# Substitutions in a minibinder against a MarR family regulator

An arginine on a helix near the target's C-terminal end stood at the heart of the binding site, with another arginine beside it and a pair of alanines a turn away. Neighbouring strands and loops added more arginines, giving a largely basic surface with small nonpolar patches. The target was a DNA-binding MarR family transcriptional regulator from Terriglobia, and the binder was a helical protein of 81 residues.

Target sequence: MVSMEIILVSMETTSETTAPVSDLETHLGYCLRRVSNAVSGNFARALQAKRTSVAEWVLLRQLYDRRQATPGELADALTMTRGAVSKILDKVEAKSWIRRRVKPEDNRVQLLSLTAAGRRIVPELAKIADRNDDQFFACLDSDERQSLGRLLGKLATCHQIRDVPIE

Starting binder sequence: SKKLEKELAYLLQEAIDHFQDIVNLKKQGVPQKELDKIFIHGYNMFKPYFKKAGLDTEDLREAVRKFLEKKGEEGFIKFLN

Predicted structure:
């Protein structure tokens, strides 16, 4: 932490010896964040038509491919805390989209599965996600979209990115 | 064995609950085409878990068929394989 006195002295010594500072837009990370925030913001707004948050969507999407899961398995898959998962589960349970059961051989273990209503809503949410993605990236031709996806996948692999966006 | 009987009962109840959900959605006016897709997806999801547990998938088919007949929903029986 730099003290205020140190900062003030640095500002007063000279302006003519400072090297040029890169513009924010020369950094791909900044550019990616701007684009990501825009597309995710559009998606979150589109999901409001189904009274669904992005966090609820990703949790339901995880269950869609599974017969059942424990809260711990969902927390791991989503890179979330158990408390955060519990809050999402409460919201989707209140909508009757999931069911809780106890494991037959260990009644301390909860098992979560989609109800038929949950299995109905997930394809509807997926169509919203598909349309949002198609509309946002429509300015790119098919080759550009394919190249972008390949490059993003390469970066995710190189840096072992496993986080699931929930916002 | 007792453990296998418990597992069968659990899986059958899980399956019947899912198909009861479909009956409830139908009463709420969900279109039949959509209900068919939900039924097929759910039924195909349960079969591998019966096989993995060493359970006979005929027990699943029979239980679901009896449930559907009891509910007057014989139209779904064509999707049981």
């Amino acid at each position: 932490m730099v003290s205020m006195e140190i900062i003030l002295v640095s500002m007063e010594t000279t302006s003519e010896t400072t090297a040029p500072v890169s513009d924010l837009e020369t950094h791909l990370g900044y550019c990616l964040r701007r684009v990501s925030n825009a597309v995710s913001g559009n998606f979150a707004r589109a999901l409001q038509a189904k009274r669904t948050s992005v966090a609820e969507w990703v949790l339901l999407r995880q269950l869609y491919d599974r017969r059942q899961a424990t809260p711990g398995e969902l927390a791991d898959a989503l890179t979330m805390t158990r408390g955060a998962v519990s809050k999402i589960l409460d919201k989707v349970e209140a909508k009757s989209w999931i069911r809780r059961r106890v494991k037959p051989e260990d009644n301390r273990v909860q098992l979560l599965s989609l109800t038929a209503a949950g299995r109905r809503i997930v394809p509807e949410l997926a169509k919203i996600a598909d349309r949002n993605d198609d509309q946002f990236f429509a300015c790119l031709d098919s080759d550009e979209r394919q190249s972008l996806g390949r490059l993003l996948g390469k970066l995710a692999t190189c840096h072992q990115i496993r986080d699931v966006p929930i916002e | 064995s007792k453990k296998l009987e418990k597992e069968l009962a659990y899986l059958l109840q899980e399956a019947i609950d899912h198909f009861q959900d479909i009956v409830n959605l139908k009463k709420q006016g969900v279109p039949q085409k959509e209900l068919d897709k939900i039924f097929i997806h759910g039924y195909n999801m349960f079969k591998p878990y019966f096989k993995k547990a060493g359970l006979d998938t005929e027990d699943l088919r029979e239980a679901v068929r009896k449930f559907l007949e009891k509910k007057g929903e014989e139209g779904f029986i064509k999707f049981l394989n």

All structures and outcomes here were computed, not measured, so real binding may differ.

In the starting model, the central arginine, target R119, met both helix 1 and helix 2 of the binder. Helix 1 ran from target P104 past R101 and R99 to A116 and A117, and helix 2 returned from target R120 to R67. Each new design was compared with the working design, the best one up to that point.

## Helix 1 along the target's loops and strands

Y10->M, early in helix 1, was superior by the score and became the working design. The tyrosine had hydrogen-bonded to target Q68 and rested against R101 and P104. The methionine kept P104 and reached target L111, while binder E7 gained a salt bridge to target R67. A flexible nonpolar side chain may have suited the proline and leucine well enough to outweigh the lost hydrogen bond.

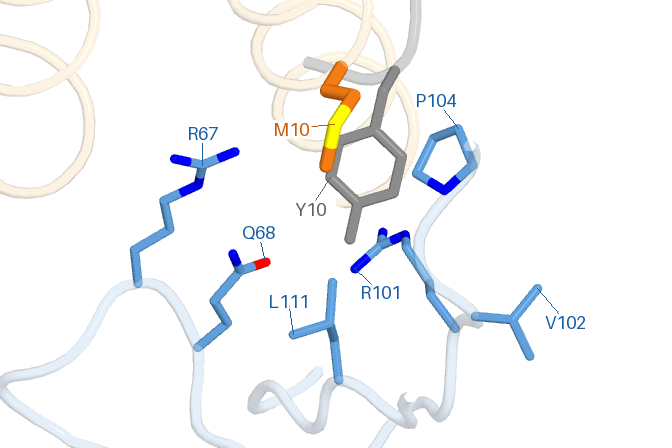
Y10->M, with the old side chain in gray, the new one in orange, and target R67, Q68, R101, P104 and L111 in blue. These views use one predicted model apiece and draw its polar contacts as dashes; the description keeps to bonds found in a majority of the models.

The next design combined H18->D and N24->E, both in helix 1, and was predicted to bind more tightly. Binder H18 had lain against target A116 and R119, whereas the aspartate formed a salt bridge with R119. The backbone of binder I38 also gained a hydrogen bond to that arginine. Position 24 made no lasting contact with the target in either form, so the new charge pair was the likelier cause, although it was not tested alone. Both substitutions were carried forward.

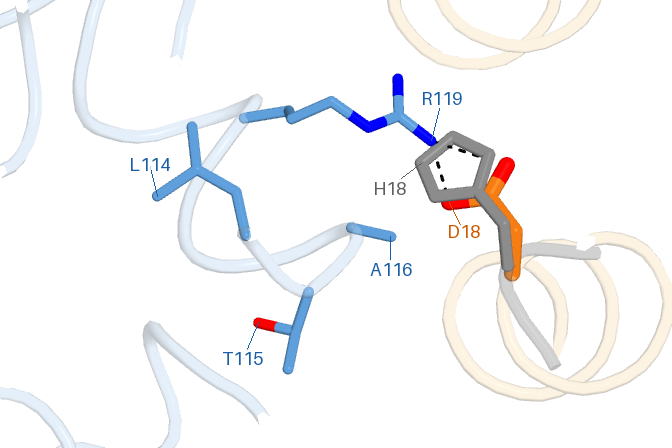
H18->D beside target L114, T115, A116 and R119.

E14->Q, in the middle of helix 1, left the score about level and was not kept. The glutamate had formed a salt bridge with target R67 and leaned on R101. The glutamine still touched both and hydrogen-bonded to the side chain and backbone of R67. These neutral bonds apparently made up for the missing charge pair.

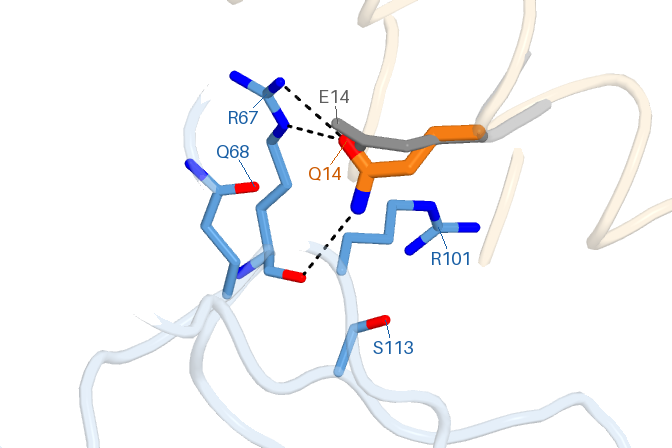
E14->Q with target R67, Q68, R101 and S113.

## The face opposite target A116 to R120

With I38->W in helix 2, the binder was predicted to bind much more weakly, and the working design stood. The isoleucine had fitted against target A116 and R120, with its backbone bonded to R119. The tryptophan retained only R120, and binder L25 lost its hold on target A116 and A117. The indole was probably too bulky to let the binder sit close to the alanines.

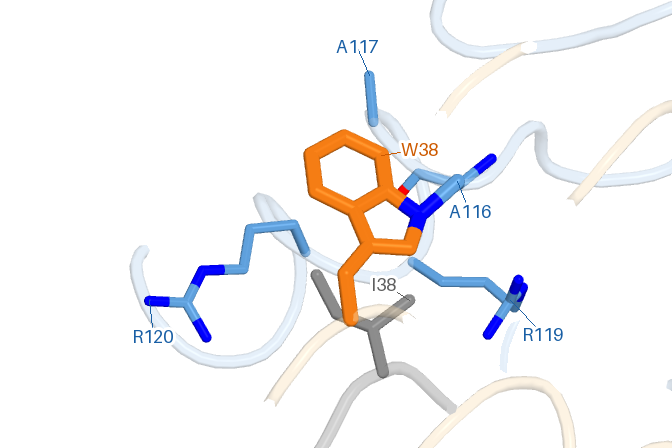
I38->W facing target A116, A117, R119 and R120.

A design carrying I38->Q and M45->E, both in helix 2, was far inferior by the score and was set aside. Binder I38 had covered target A116 and R120, and M45 had touched target R67. The altered binder could not be placed reliably on the target, so there were no new contacts to interpret. Making two nonpolar side chains polar may have removed needed packing, but the effect could not be assigned to either one.

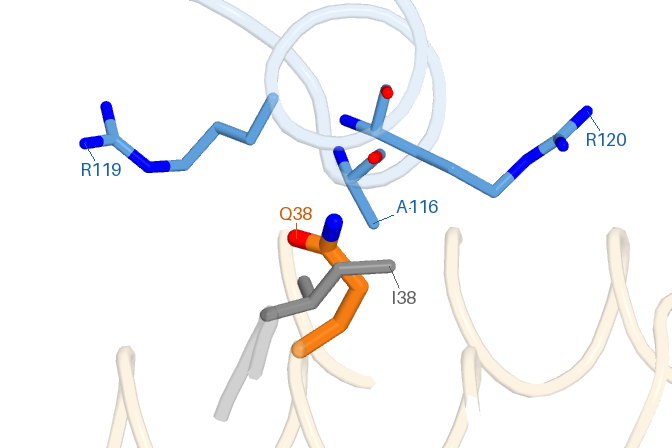
I38->Q with target A116, R119 and R120.

G42->E, also in helix 2, gave weaker predicted binding and was dropped. The glycine had only grazed target R119. The glutamate lay along that arginine and formed a salt bridge with it, but R119 lost its bonds to binder D18 and the I38 backbone, and D18 paired with target R99 instead. The added acid seemed to compete for an arginine that was already engaged.

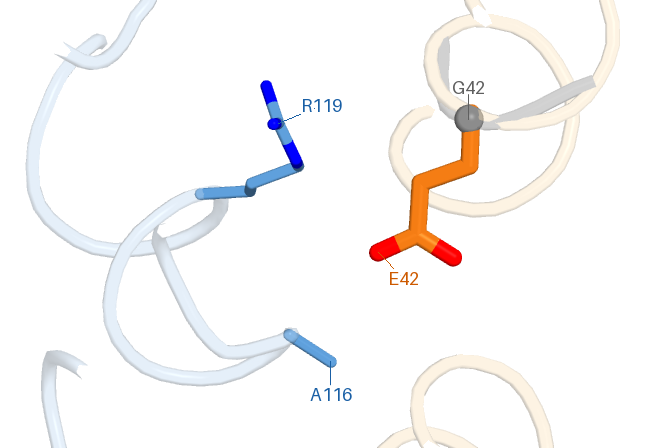
G42->E near target A116 and R119.

D18->F in helix 1 and I38->L in helix 2 were together superior by the score, and this became the working design. The phenylalanine gave up the salt bridge to target R119 and spread across T115, A116 and R119. The leucine lay against R119 and R120, without the isoleucine's A116 contact or backbone hydrogen bond. Binder M45 moved from target R67 to R119, and binder E7 and L11 also left R67, with E7 ending up near the like charge of target E105.

An arginine offers a nonpolar stem and a flat face as well as a charge, and enclosing R119 with hydrophobic side chains may have been worth more than the polar bonds surrendered. Neither substitution could be credited separately.

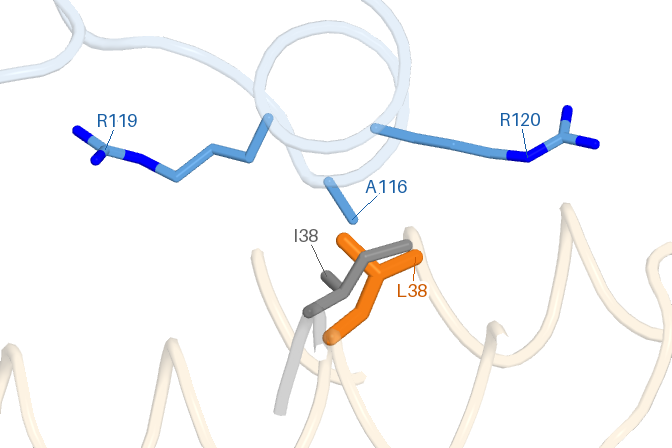
I38->L opposite target A116, R119 and R120.

## Helix 1 from target P104 to A117

K6->M, near the start of helix 1, made no appreciable difference to the score and was not adopted. The lysine had scarcely reached target P104, while the methionine settled against it. This contact lay at the rim of the site and perhaps buried too little surface to matter.

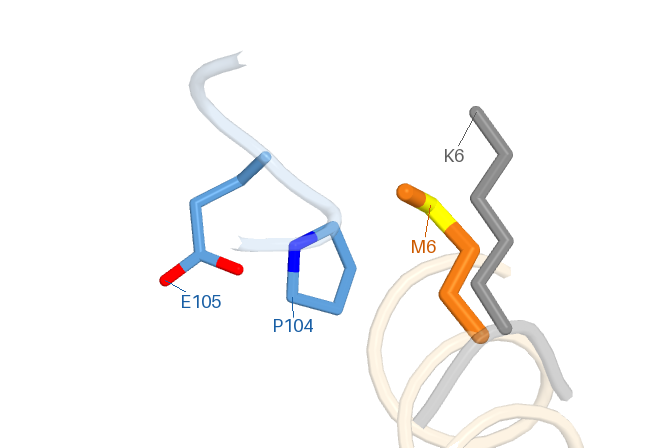
K6->M next to target P104 and E105.

Predicted binding was much weaker with the helix 1 pair F18->S and L25->M, so neither was retained. The serine hydrogen-bonded to target R119 but lacked the ring's coverage of T115, A116 and R119. Binder H41 lost its hydrogen bond to R119 and M45 lost contact with it, although the L38 backbone gained a bond there and binder E7 and L11 returned to target R67. The methionine at 25 kept the leucine's contacts with target A116 and A117 and added R120. Reduced packing around R119 was thus the more plausible cause, though a cost from L25->M could not be excluded.

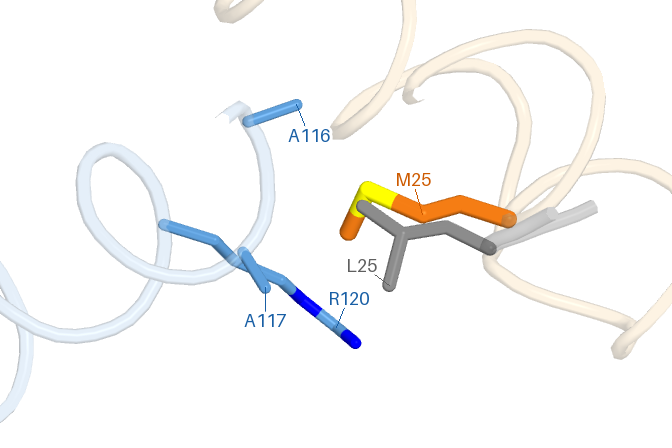
L25->M with target A116, A117 and R120.

E14->D with F18->M, a turn apart on helix 1, was far inferior by the score and left the working design unchanged. Where the glutamate had paired with target R67 and rested on R101, the shorter aspartate formed salt bridges with both. The methionine reached only R119, giving up the phenylalanine's contacts with target T115 and A116. Binder L11, M45 and F46 all came against R67. The gains there apparently did not offset lost packing at 18, a shorter reach at 14, or both.

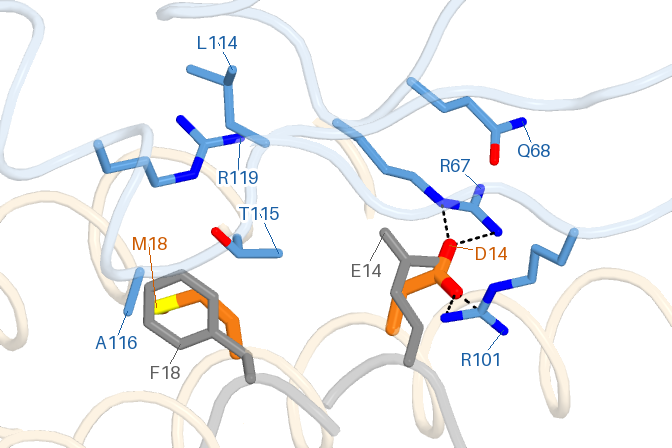
F18->M and E14->D among target R67, R101, T115, A116 and R119.

## The ends of helix 2

Y49->R, late in helix 2, was predicted to bind far more weakly and was discarded. The tyrosine had rested against target R67, a common arrangement for an aromatic ring and an arginine. The new arginine still touched R67 but brought a positive charge close to it, making repulsion the likely explanation.

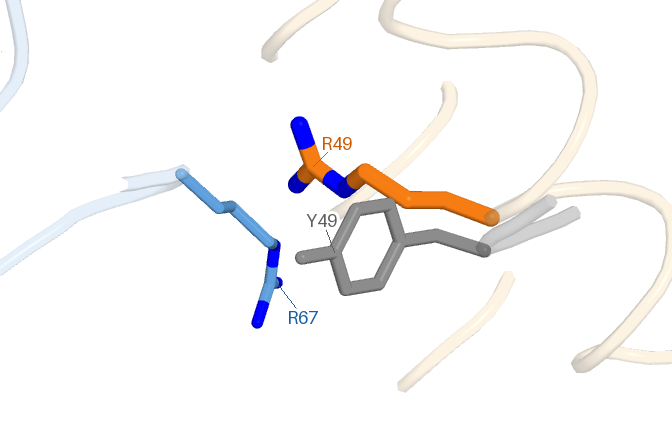
Y49->R beside target R67.

Y49->W, combined with E69->I in helix 3, was on a par with the working design and did not replace it. The tryptophan lay against target R67 as the tyrosine had, and position 69 had no stable target contact before or after. Other contacts were traded: among them, binder E7 and L11 regained R67, while M10 lost target L111 and H41 lost target Y64. The result was consistent with either aromatic ring serving at position 49.

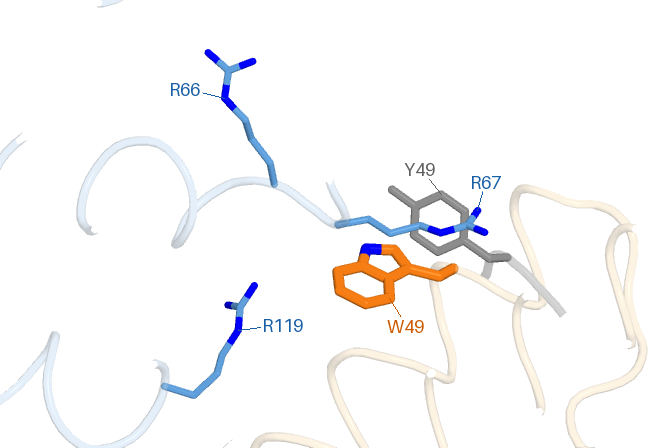
Y49->W with target R66, R67 and R119.

The design with I22->A in helix 1 and E34->R early in helix 2 was inferior by a wide margin in the score and was not carried forward. Binder E34 had formed a salt bridge with target R120 while sitting near the like charge of E124. The arginine reversed this, pairing with E124 and placing its positive charge near R120, which may have been the more important partner. Position 22 only brushed target A116 in either form, but shrinking it could also have loosened the binder's own packing.

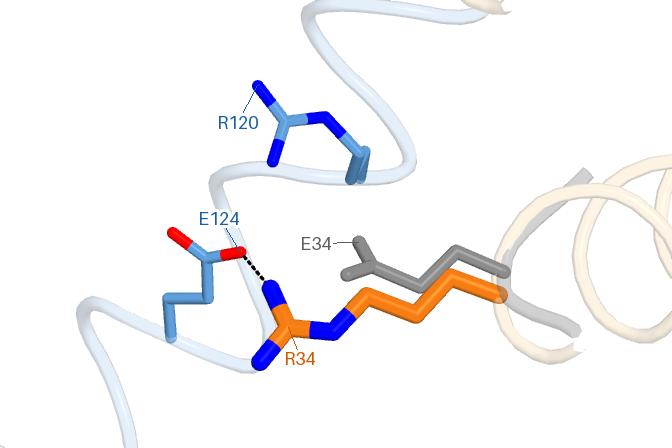
E34->R with target R120 and E124.

## The middle of helix 1

E14->Y together with F18->W was inferior by the score, and the working design was retained. The tyrosine replaced the salt bridge to target R67 with a hydrogen bond to its backbone, and lay against R67, R101 and S113. The tryptophan covered target T115, A116 and R119, as the phenylalanine had. Binder D17 gained a salt bridge to target R99, but H41 lost target Y64 and M45 shifted from R119 to R67. The larger rings may have nudged helix 2 aside, although their individual effects were unresolved.

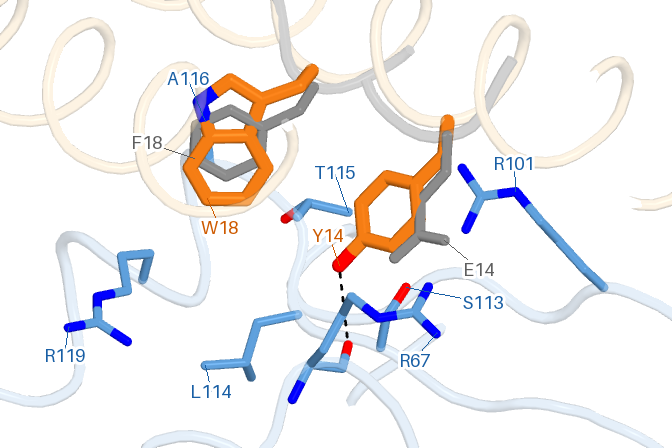
F18->W and E14->Y with target R67, R101, S113, T115, A116 and R119.

D21->S, further along helix 1, led to much weaker predicted binding and was not kept. The aspartate had formed a salt bridge with target R99, hydrogen-bonded to the backbone of A116, and sat against T115 and A116. With serine, no dependable arrangement of the complex emerged. A short, neutral side chain presumably could not engage both the arginine and the backbone, which suggested that D21 anchored this stretch of the helix.

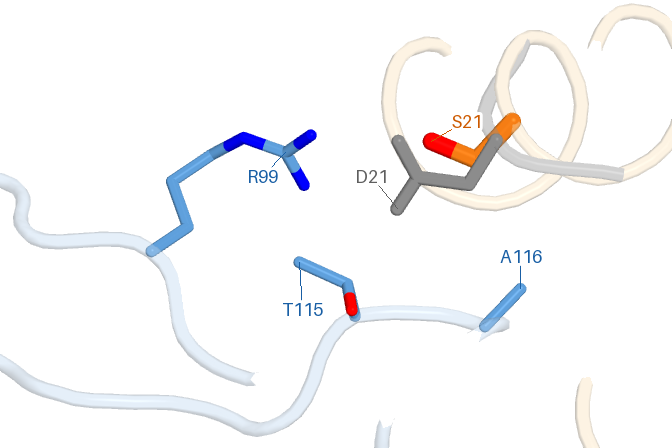
D21->S, laid onto the earlier design's pose, with target R99, T115 and A116.

## The interface as a whole

The best design overall was the one produced by D18->F and I38->L. Relative to the start, it carried Y10->M, H18->F, N24->E and I38->L. It was far superior to the starting binder by the score, and its interface was predicted with confidence.

Final binder sequence: SKKLEKELAMLLQEAIDFFQDIVELKKQGVPQKELDKLFIHGYNMFKPYFKKAGLDTEDLREAVRKFLEKKGEEGFIKFLN

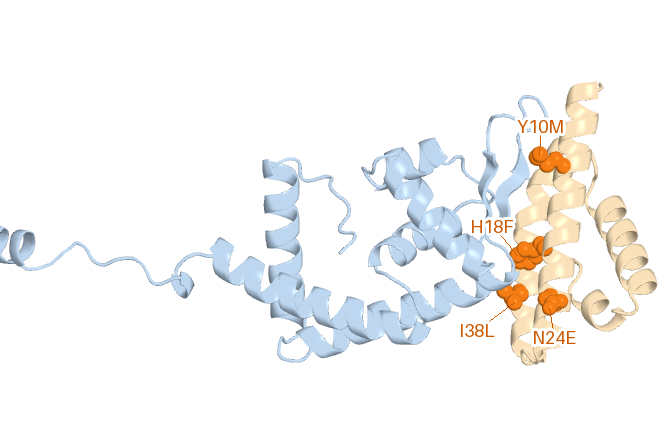
The final complex, with the target in pale blue, the binder in pale orange, and the side chains that differ from the start as orange spheres.

The predictions favored a hydrophobic centre fitted around target A116, R119 and R120. Binder F18 and L38 were the best pairing tried, surrounded by L25, V30 and M45 and by H41, which hydrogen-bonded to R119. Farther out, methionine at 10 was preferred to tyrosine against target P104 and L111, and an aromatic ring at 49 suited target R67.

Around that centre, the predictions favored acids facing the target's arginines. The clearest case was binder D21 with target R99. Support for E34 with R120 came only from a paired substitution, and D17 with R101 was never varied. Position 14 accepted glutamate or glutamine opposite R67.

The changes to avoid, on evidence from single substitutions, were tryptophan at 38, glutamate in place of glycine at 42, arginine at 49 and serine at 21. Paired substitutions argued less directly against serine, methionine or tryptophan in place of F18, polar residues at 38 and 45, and a positive charge at 34. Even on this basic surface, an added salt bridge did not guarantee tighter predicted binding, and the favored design combined its charge pairs with close nonpolar packing.